The target is an ESAT-6-like protein from Thermogemmatispora sp.

Target sequence: MSDLILFAPQRLLYASRSISERTQHLQQRTPSLLDEINSISQQLPSEYYEQAYWQIMRARAFLNRSMEIRDRICMFLESAATAAQQLDQDLAQTFSDYSSSNKQ

Starting binder: DEEEEEEEEEEEEEEEEEEEEEEEDDEDLSEKQRKLKRNLRELISLLQEQERITDLAMRIIKVISGDDEDEFYDEYSDDVTELIKVVNDILEL

Computed backbone of the complex, before any changes:
Amino acid sequence: MSDLILFAPQRLLYASRSISERTQHLQQRTPSLLDEINSISQQLPSEYYEQAYWQIMRARAFLNRSMEIRDRICMFLESAATAAQQLDQDLAQTFSDYSSSNKQ
Amino acid sequence: DEEEEEEEEEEEEEEEEEEEEEEEDDEDLSEKQRKLKRNLRELISLLQEQERITDLAMRIIKVISGDDEDEFYDEYSDDVTELIKVVNDILEL
């Protein structure tokens, strides 16, 4: 039937690639954006700088943590795809052997 | 379409074109303030997308493995939400 919907290796790999590409873009843009915010806020009255400075430091920590989350998620999805692909290969092998000697 | 569906933010950007107090440096100051607000809005958008992607990925892991989310993710999500709130407060200045 269509029991391949949730664990199809190709869908899992597609999800991993999509997450990686979207996350990579965010992680490449975010550090430069934080640098721009910090630079501009230093050129403004000190109340803007004081409010922005602490949040910039926190956002940098969030970037590091998001890279850890991305790596864990992508590794998990790729491992699941490998396991599902191996199961499909085992099933195909079994059916091939079974069909060649099948009686009913 | 996203550019146009973000119009509530564009209204604020349009307002920032102001005419401000004109000494040589005041024009630069207003422009820098407008650029800062635009960058803060972009930061909010990036943080929100990161949170949505992470939430989606954790839901996929829960479906596949049956594992629950972990305190690391909860703490991360709370910190991002608070950061977005503070950035929004700065935008209201």
């Amino acid at each position: 039937m269509s029991d391949l919907i949730l664990f199809a290796p190709q869908r899992l790999l597609y999800a991993s690639r999509s997450i990686s590409e979207r996350t990579q873009h965010l992680q490449q843009r975010t550090p430069s954006l934080l640098d721009e915010i910090n630079s501009i806020s230093q050129q403004l009255p000190s109340e803007y700088y004081e409010q922005a400075y602490w949040q910039i430091m926190r956002a940098r920590a969030f970037l590091n943590r998001s890279m850890e989350i991305r790596d864990r998620i992508c590794m998990f999805l790729e491992s699941a795809a490998t396991a599902a692909q191996q199961l499909d290969q085992d099933l195909a092998q079994t059916f091939s052997d079974y069909s060649s000697s099948n009686k009913q | 379409d996203e550019e146009e569906e973000e119009e509530e933010e564009e209204e604020e950007e349009e307002e920032e074109e102001e005419e401000e107090e004109e000494e040589e440096d005041d024009e630069d100051l207003s422009e820098k303030q407008r650029k800062l607000k635009r960058n803060l809005r972009e930061l909010i958008s990036l943080l929100q997308e990161q949170e949505r992607i992470t939430d989606l990925a954790m839901r996929i892991i829960k479906v596949i493995s049956g594992d629950d989310e972990d305190e690391f993710y909860d703490e991360y999500s709370d910190d991002v939400t608070e950061l977005i709130k503070v950035v929004n407060d700065i935008l209201e200045l």

All structures and effects of edits described here are computed predictions, not measurements.

Mutant 1. How does E42D/L46W/D79L compare with the starting binder, the first incumbent?

Result: It ranks lower and is dropped. In the incumbent, binder E42 and D79 form salt bridges with target R29 and R65, and binder L46 rests against target L26, R29 and T30. The mutant cannot be placed reliably, so lost charge pairing and crowding by tryptophan are only possible causes.

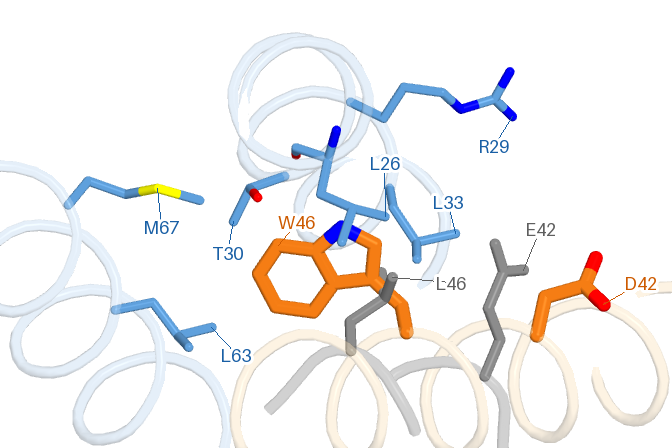
L46W and E42D near target L26, R29, T30 and L33, with old side chains gray, new ones orange and target residues blue. These views use one predicted model apiece and draw its polar contacts as dashes; the discussion ignores those that don't recur across predictions.

Mutant 2. What does L36F, in binder helix 3, do?

Result: Predicted binding is stronger, and this becomes the incumbent. Leucine touches target I37 and L44, while phenylalanine also reaches I40 and S41. The larger ring probably covers this mostly nonpolar patch more fully.

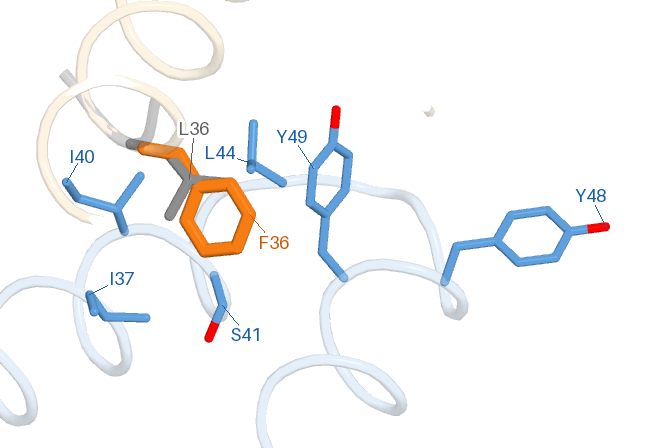
L36F beside target I37, I40, S41 and L44.

Mutant 3. How does L43V/I53W/D79A fare?

Result: The calculation disfavors it, so the incumbent stays. Binder V43 and A79 keep their predecessors' partners, while W53 trades target R22 for I19. The binder shifts, and its I61 and I64 lose target F76 and L12. No single edit can be blamed.

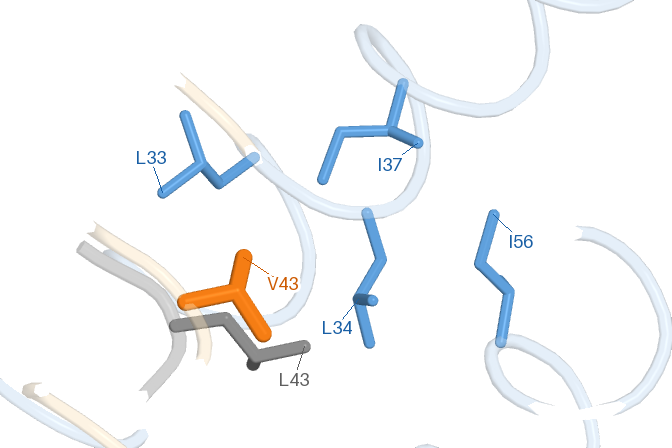
L43V beside target L33, L34 and I37.

Mutant 4. What happens with L43I alone?

Result: Predicted binding is much weaker, and the edit is rejected. Binder L43, in helix 3, nestles against target L33, L34 and I37, whereas the mutant has no dependable modelled arrangement. Isoleucine, like the valine in mutant 3, branches next to the backbone, which suggests that this site needs leucine's shape as well as its hydrophobicity.

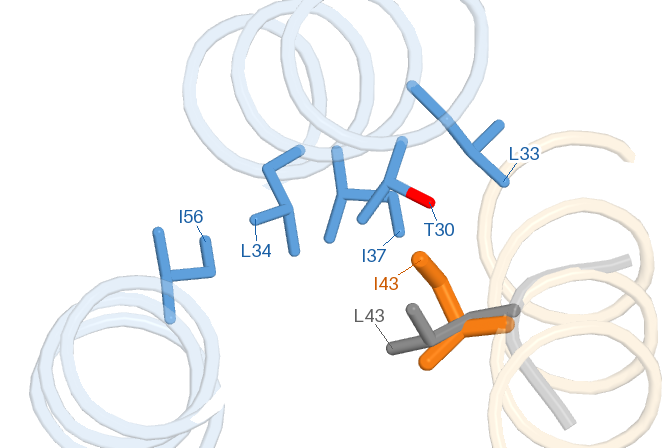
L43I with target T30, L33, L34 and I37.

Mutant 5. Where does L46I/F72L/Y76L rank?

Result: It ranks higher, and all three edits are kept. In binder helix 4, L76 meets target F62, R65 and I69 where tyrosine met S66, and L72 retains target I69. Binder I46 only grazes the target. A closer fit of helix 4 may explain the gain, though the edits are not tested separately.

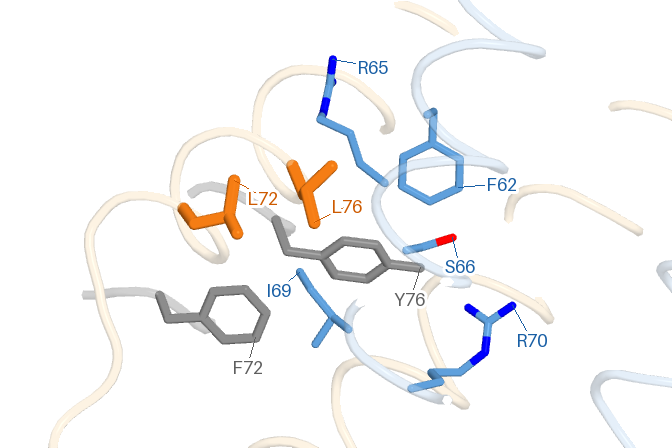
Y76L and F72L near target F62, R65, S66 and I69.

Mutant 6. What is the effect of L83I, in helix 4?

Result: Predicted binding is essentially unchanged, and the incumbent stays. Leucine touches target Q55, R58 and A59, but isoleucine keeps only R58. New salt bridges from binder E49 and E75 to target R22 and R65 may offset the loss.

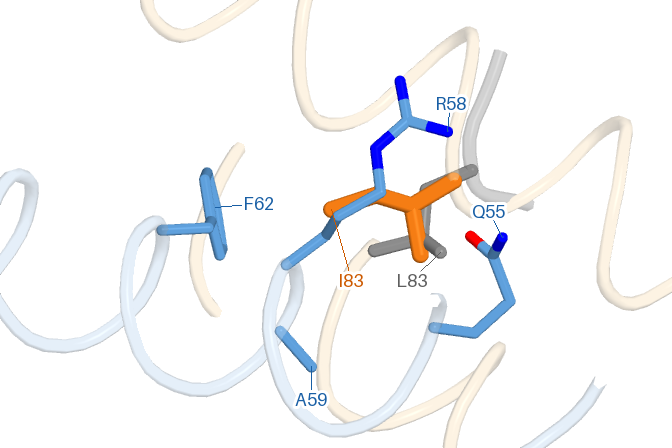
L83I beside target Q55, R58, A59 and F62.

Mutant 7. How does A57G/E69D affect the complex?

Result: The pair is predicted to stabilize it and is carried forward. Binder G57 only brushes target I19 and I73, against which alanine sat, and binder loop position 69 has no lasting contact either way. Binder I46, Q50 and I64 gain target L26, S66 and F7, while hydrogen bonds to target R70 disappear. These mixed changes do not clearly explain the gain.

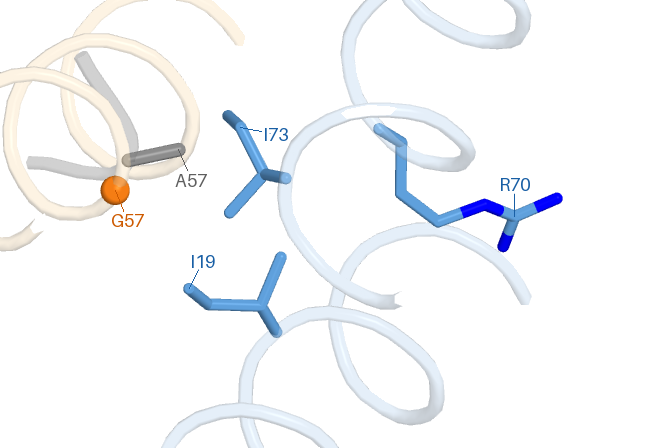
A57G near target I19, R70 and I73.

Mutant 8. What does N39D, in helix 3, change?

Result: It ranks about level with the incumbent and is not adopted. Aspartate keeps asparagine's contacts with target L33 and I37 and adds E36. Repulsion between the two acids may cancel any benefit of that contact.

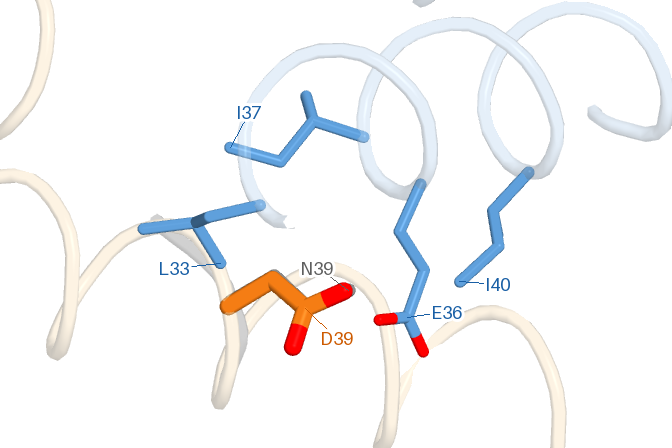
N39D beside target L33, E36 and I37.

Mutant 9. How does N39D/E51F fare?

Result: Predicted binding is improved, and both edits join the incumbent. Because N39D alone is neutral, E51F appears responsible, by itself or together with D39. Yet binder position 51 only skims target F62 before and after. The effect may be indirect, as binder L43 and L47 gain contacts with target A59 and L63.

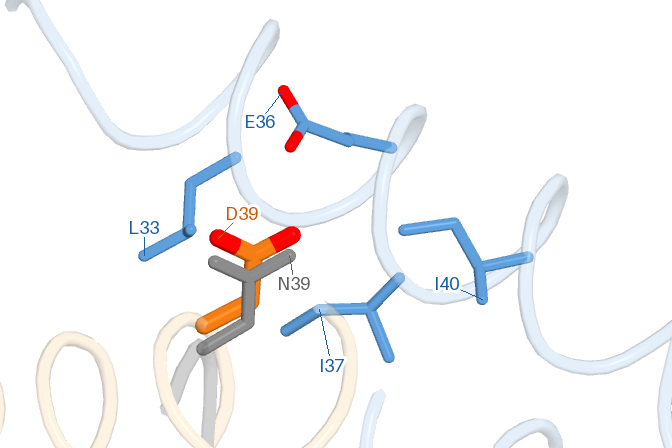
N39D with target L33, E36, I37 and I40.

Mutant 10. What follows from Q50S/L56E/L83I?

Result: The calculation favors it, making it the incumbent. Binder Q50 hydrogen-bonds to target Q27, whereas the smaller S50 bonds to target S66 and R70, as binder T54 now does too. Binder E56 forms a salt bridge with target R22, which leucine hardly reached, and binder I83 lies against target R58 and F62. Since L83I was neutral earlier, the polar edits are plausible contributors, but neither is isolated.

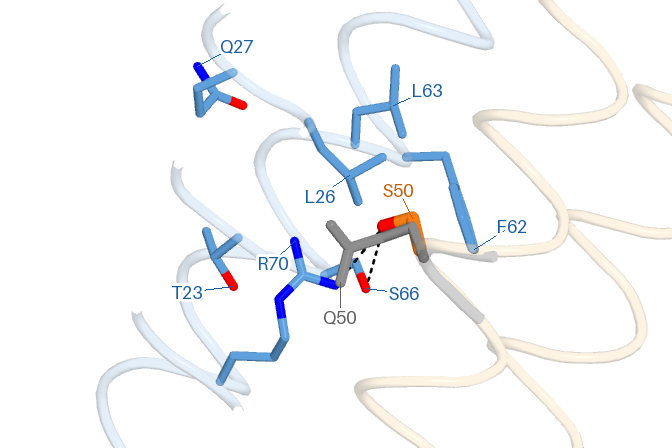
Q50S among target Q27, F62, L63, S66 and R70.

Mutant 11. Where does F36V/E56D/I61L rank?

Result: It ranks about the same, so the incumbent stays. Binder V36 keeps only target I40 and L44 from the ring's broad patch, binder D56 still pairs with target R22, and binder L61 loses target L77. New contacts elsewhere, such as binder K32 with target I40, may compensate.

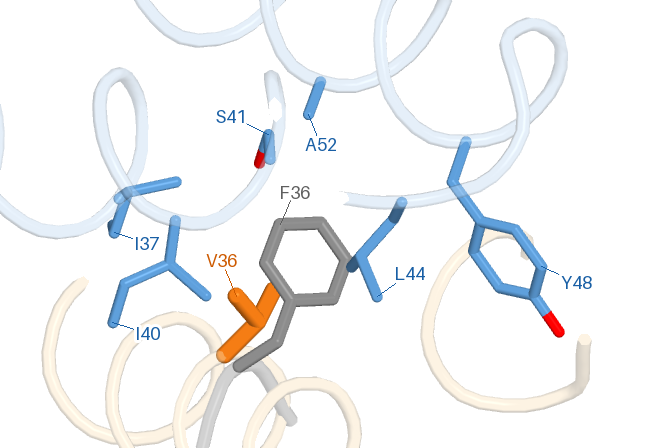
F36V near target I37, I40, L44, Y48 and A52.

Mutant 12. What does L93S, at the binder's C-terminus, do?

Result: Predicted binding is about unchanged, and the edit is left out. Leucine leans on target Y48, while serine finds no steady partner. This terminal contact apparently contributes little.

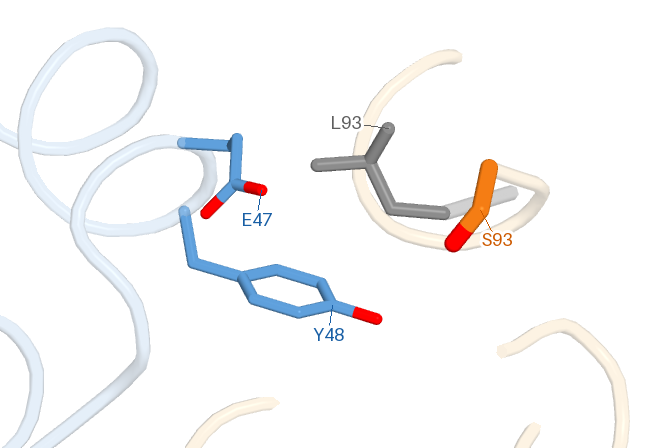
L93S beside target E47 and Y48.

Mutant 13. How does F36I/G57F compare with the incumbent?

Result: Predicted binding is reduced, and neither edit is kept. Binder I36 loses the ring's reach to target Y48 and A52. Binder F57 engages target A15, I19 and I73, but binder I53 and I64 lose target I19 and L12. Bulk at 57 may displace its neighbors, although either edit could be responsible.

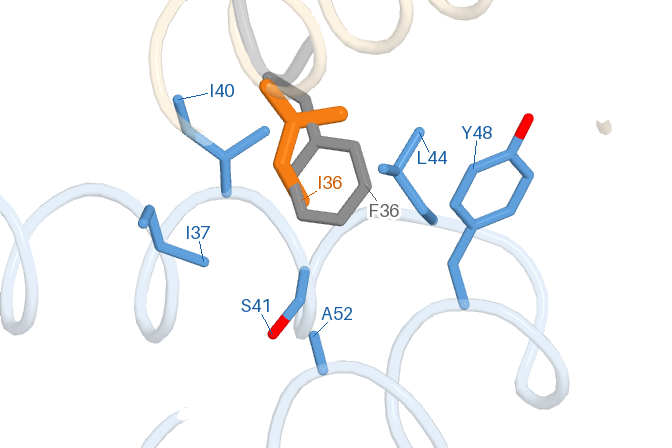
F36I with target I37, I40, S41, L44, Y48 and A52.

Mutant 14. What is the effect of F36N/L47I/L93Y?

Result: It is predicted to destabilize the complex and is discarded. Binder N36 retains only target I40, and binder I47 keeps target F62 but loses A59 and L63. Binder Y93 still meets target Y48. Reduced nonpolar packing at 36 and 47 is a likely cause.

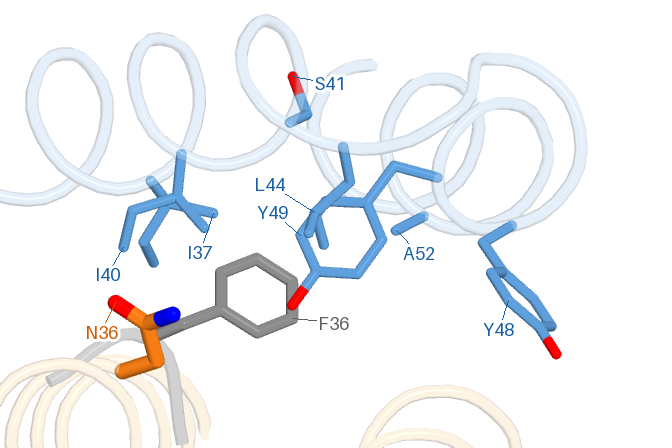
F36N near target I37, I40, L44 and Y48.

Mutant 15. What happens with E75N/L76E, in helix 4?

Result: It ranks lower, and the incumbent stays. Binder N75 gives up the salt bridge to target R65. Binder E76 takes it over and hydrogen-bonds to target S66, which binder S50 releases. Placing a charge against nonpolar target F62 and I69 may cost more than these new bonds repay.

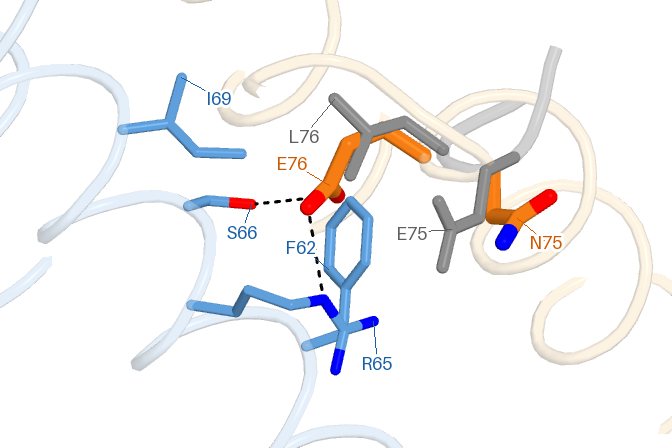
L76E and E75N beside target F62, R65, S66 and I69.

Mutant 16. How does V86Y, in helix 4, fare?

Result: The calculation shows no clear preference, so valine stays. Both side chains touch target Q55, and the larger ring finds no additional partner.

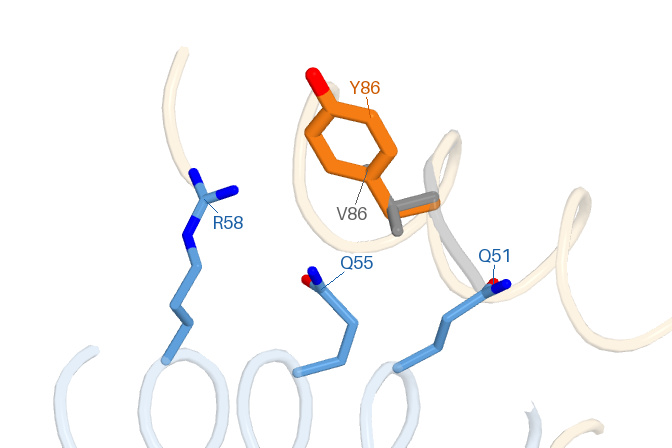
V86Y near target Q51, Q55 and R58.

The best design overall is mutant 10, carrying L36F/N39D/L46I/Q50S/E51F/L56E/A57G/E69D/F72L/Y76L/L83I. It ranks far higher than the starting binder, and its interface is predicted with confidence.

Final binder: DEEEEEEEEEEEEEEEEEEEEEEEDDEDLSEKQRKFKRDLRELISILQESFRITDEGMRIIKVISGDDDDELYDELSDDVTEIIKVVNDILEL

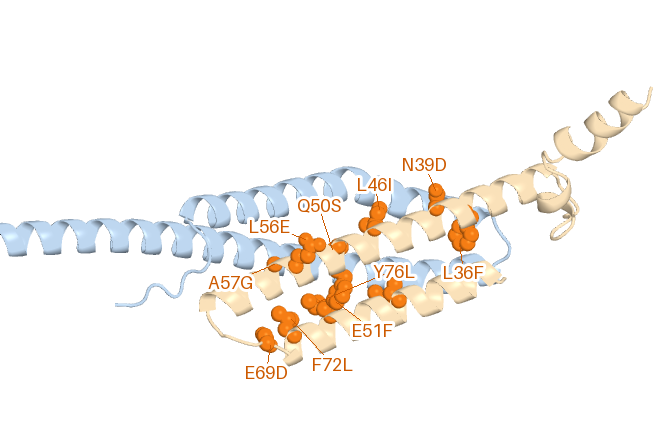
The final complex, with the target pale blue, the binder pale orange and side chains that differ from the start as orange spheres.

The predictions favor a binder that lays nonpolar side chains from helices 3 and 4 along the target's helices. Binder F36 covers the target patch around I37, I40 and L44, although valine is tolerated in one combination. Leucine is favored at binder 43, against target L34 and I37, and appears to suit 47, against target A59, F62 and L63. Binder I61 covers target I73, F76 and L77, while binder F51, L72 and L76 line the surface around target F62 and I69.

Among polar contacts, the favored design has small hydroxyl side chains at binder 50 and 54 for target S66 and R70, and acids at binder 42, 56, 75 and 79 for target R29, R22, R65 and R58, respectively. Binder 86 and 93 tolerate the single edits tried.

The predictions argue most clearly against isoleucine at binder 43. With less certainty, because the edits come in groups, they also disfavor valine at 43, asparagine at 36, isoleucine at 47, large aromatics at 46, 53 or 57, and an acid at 76.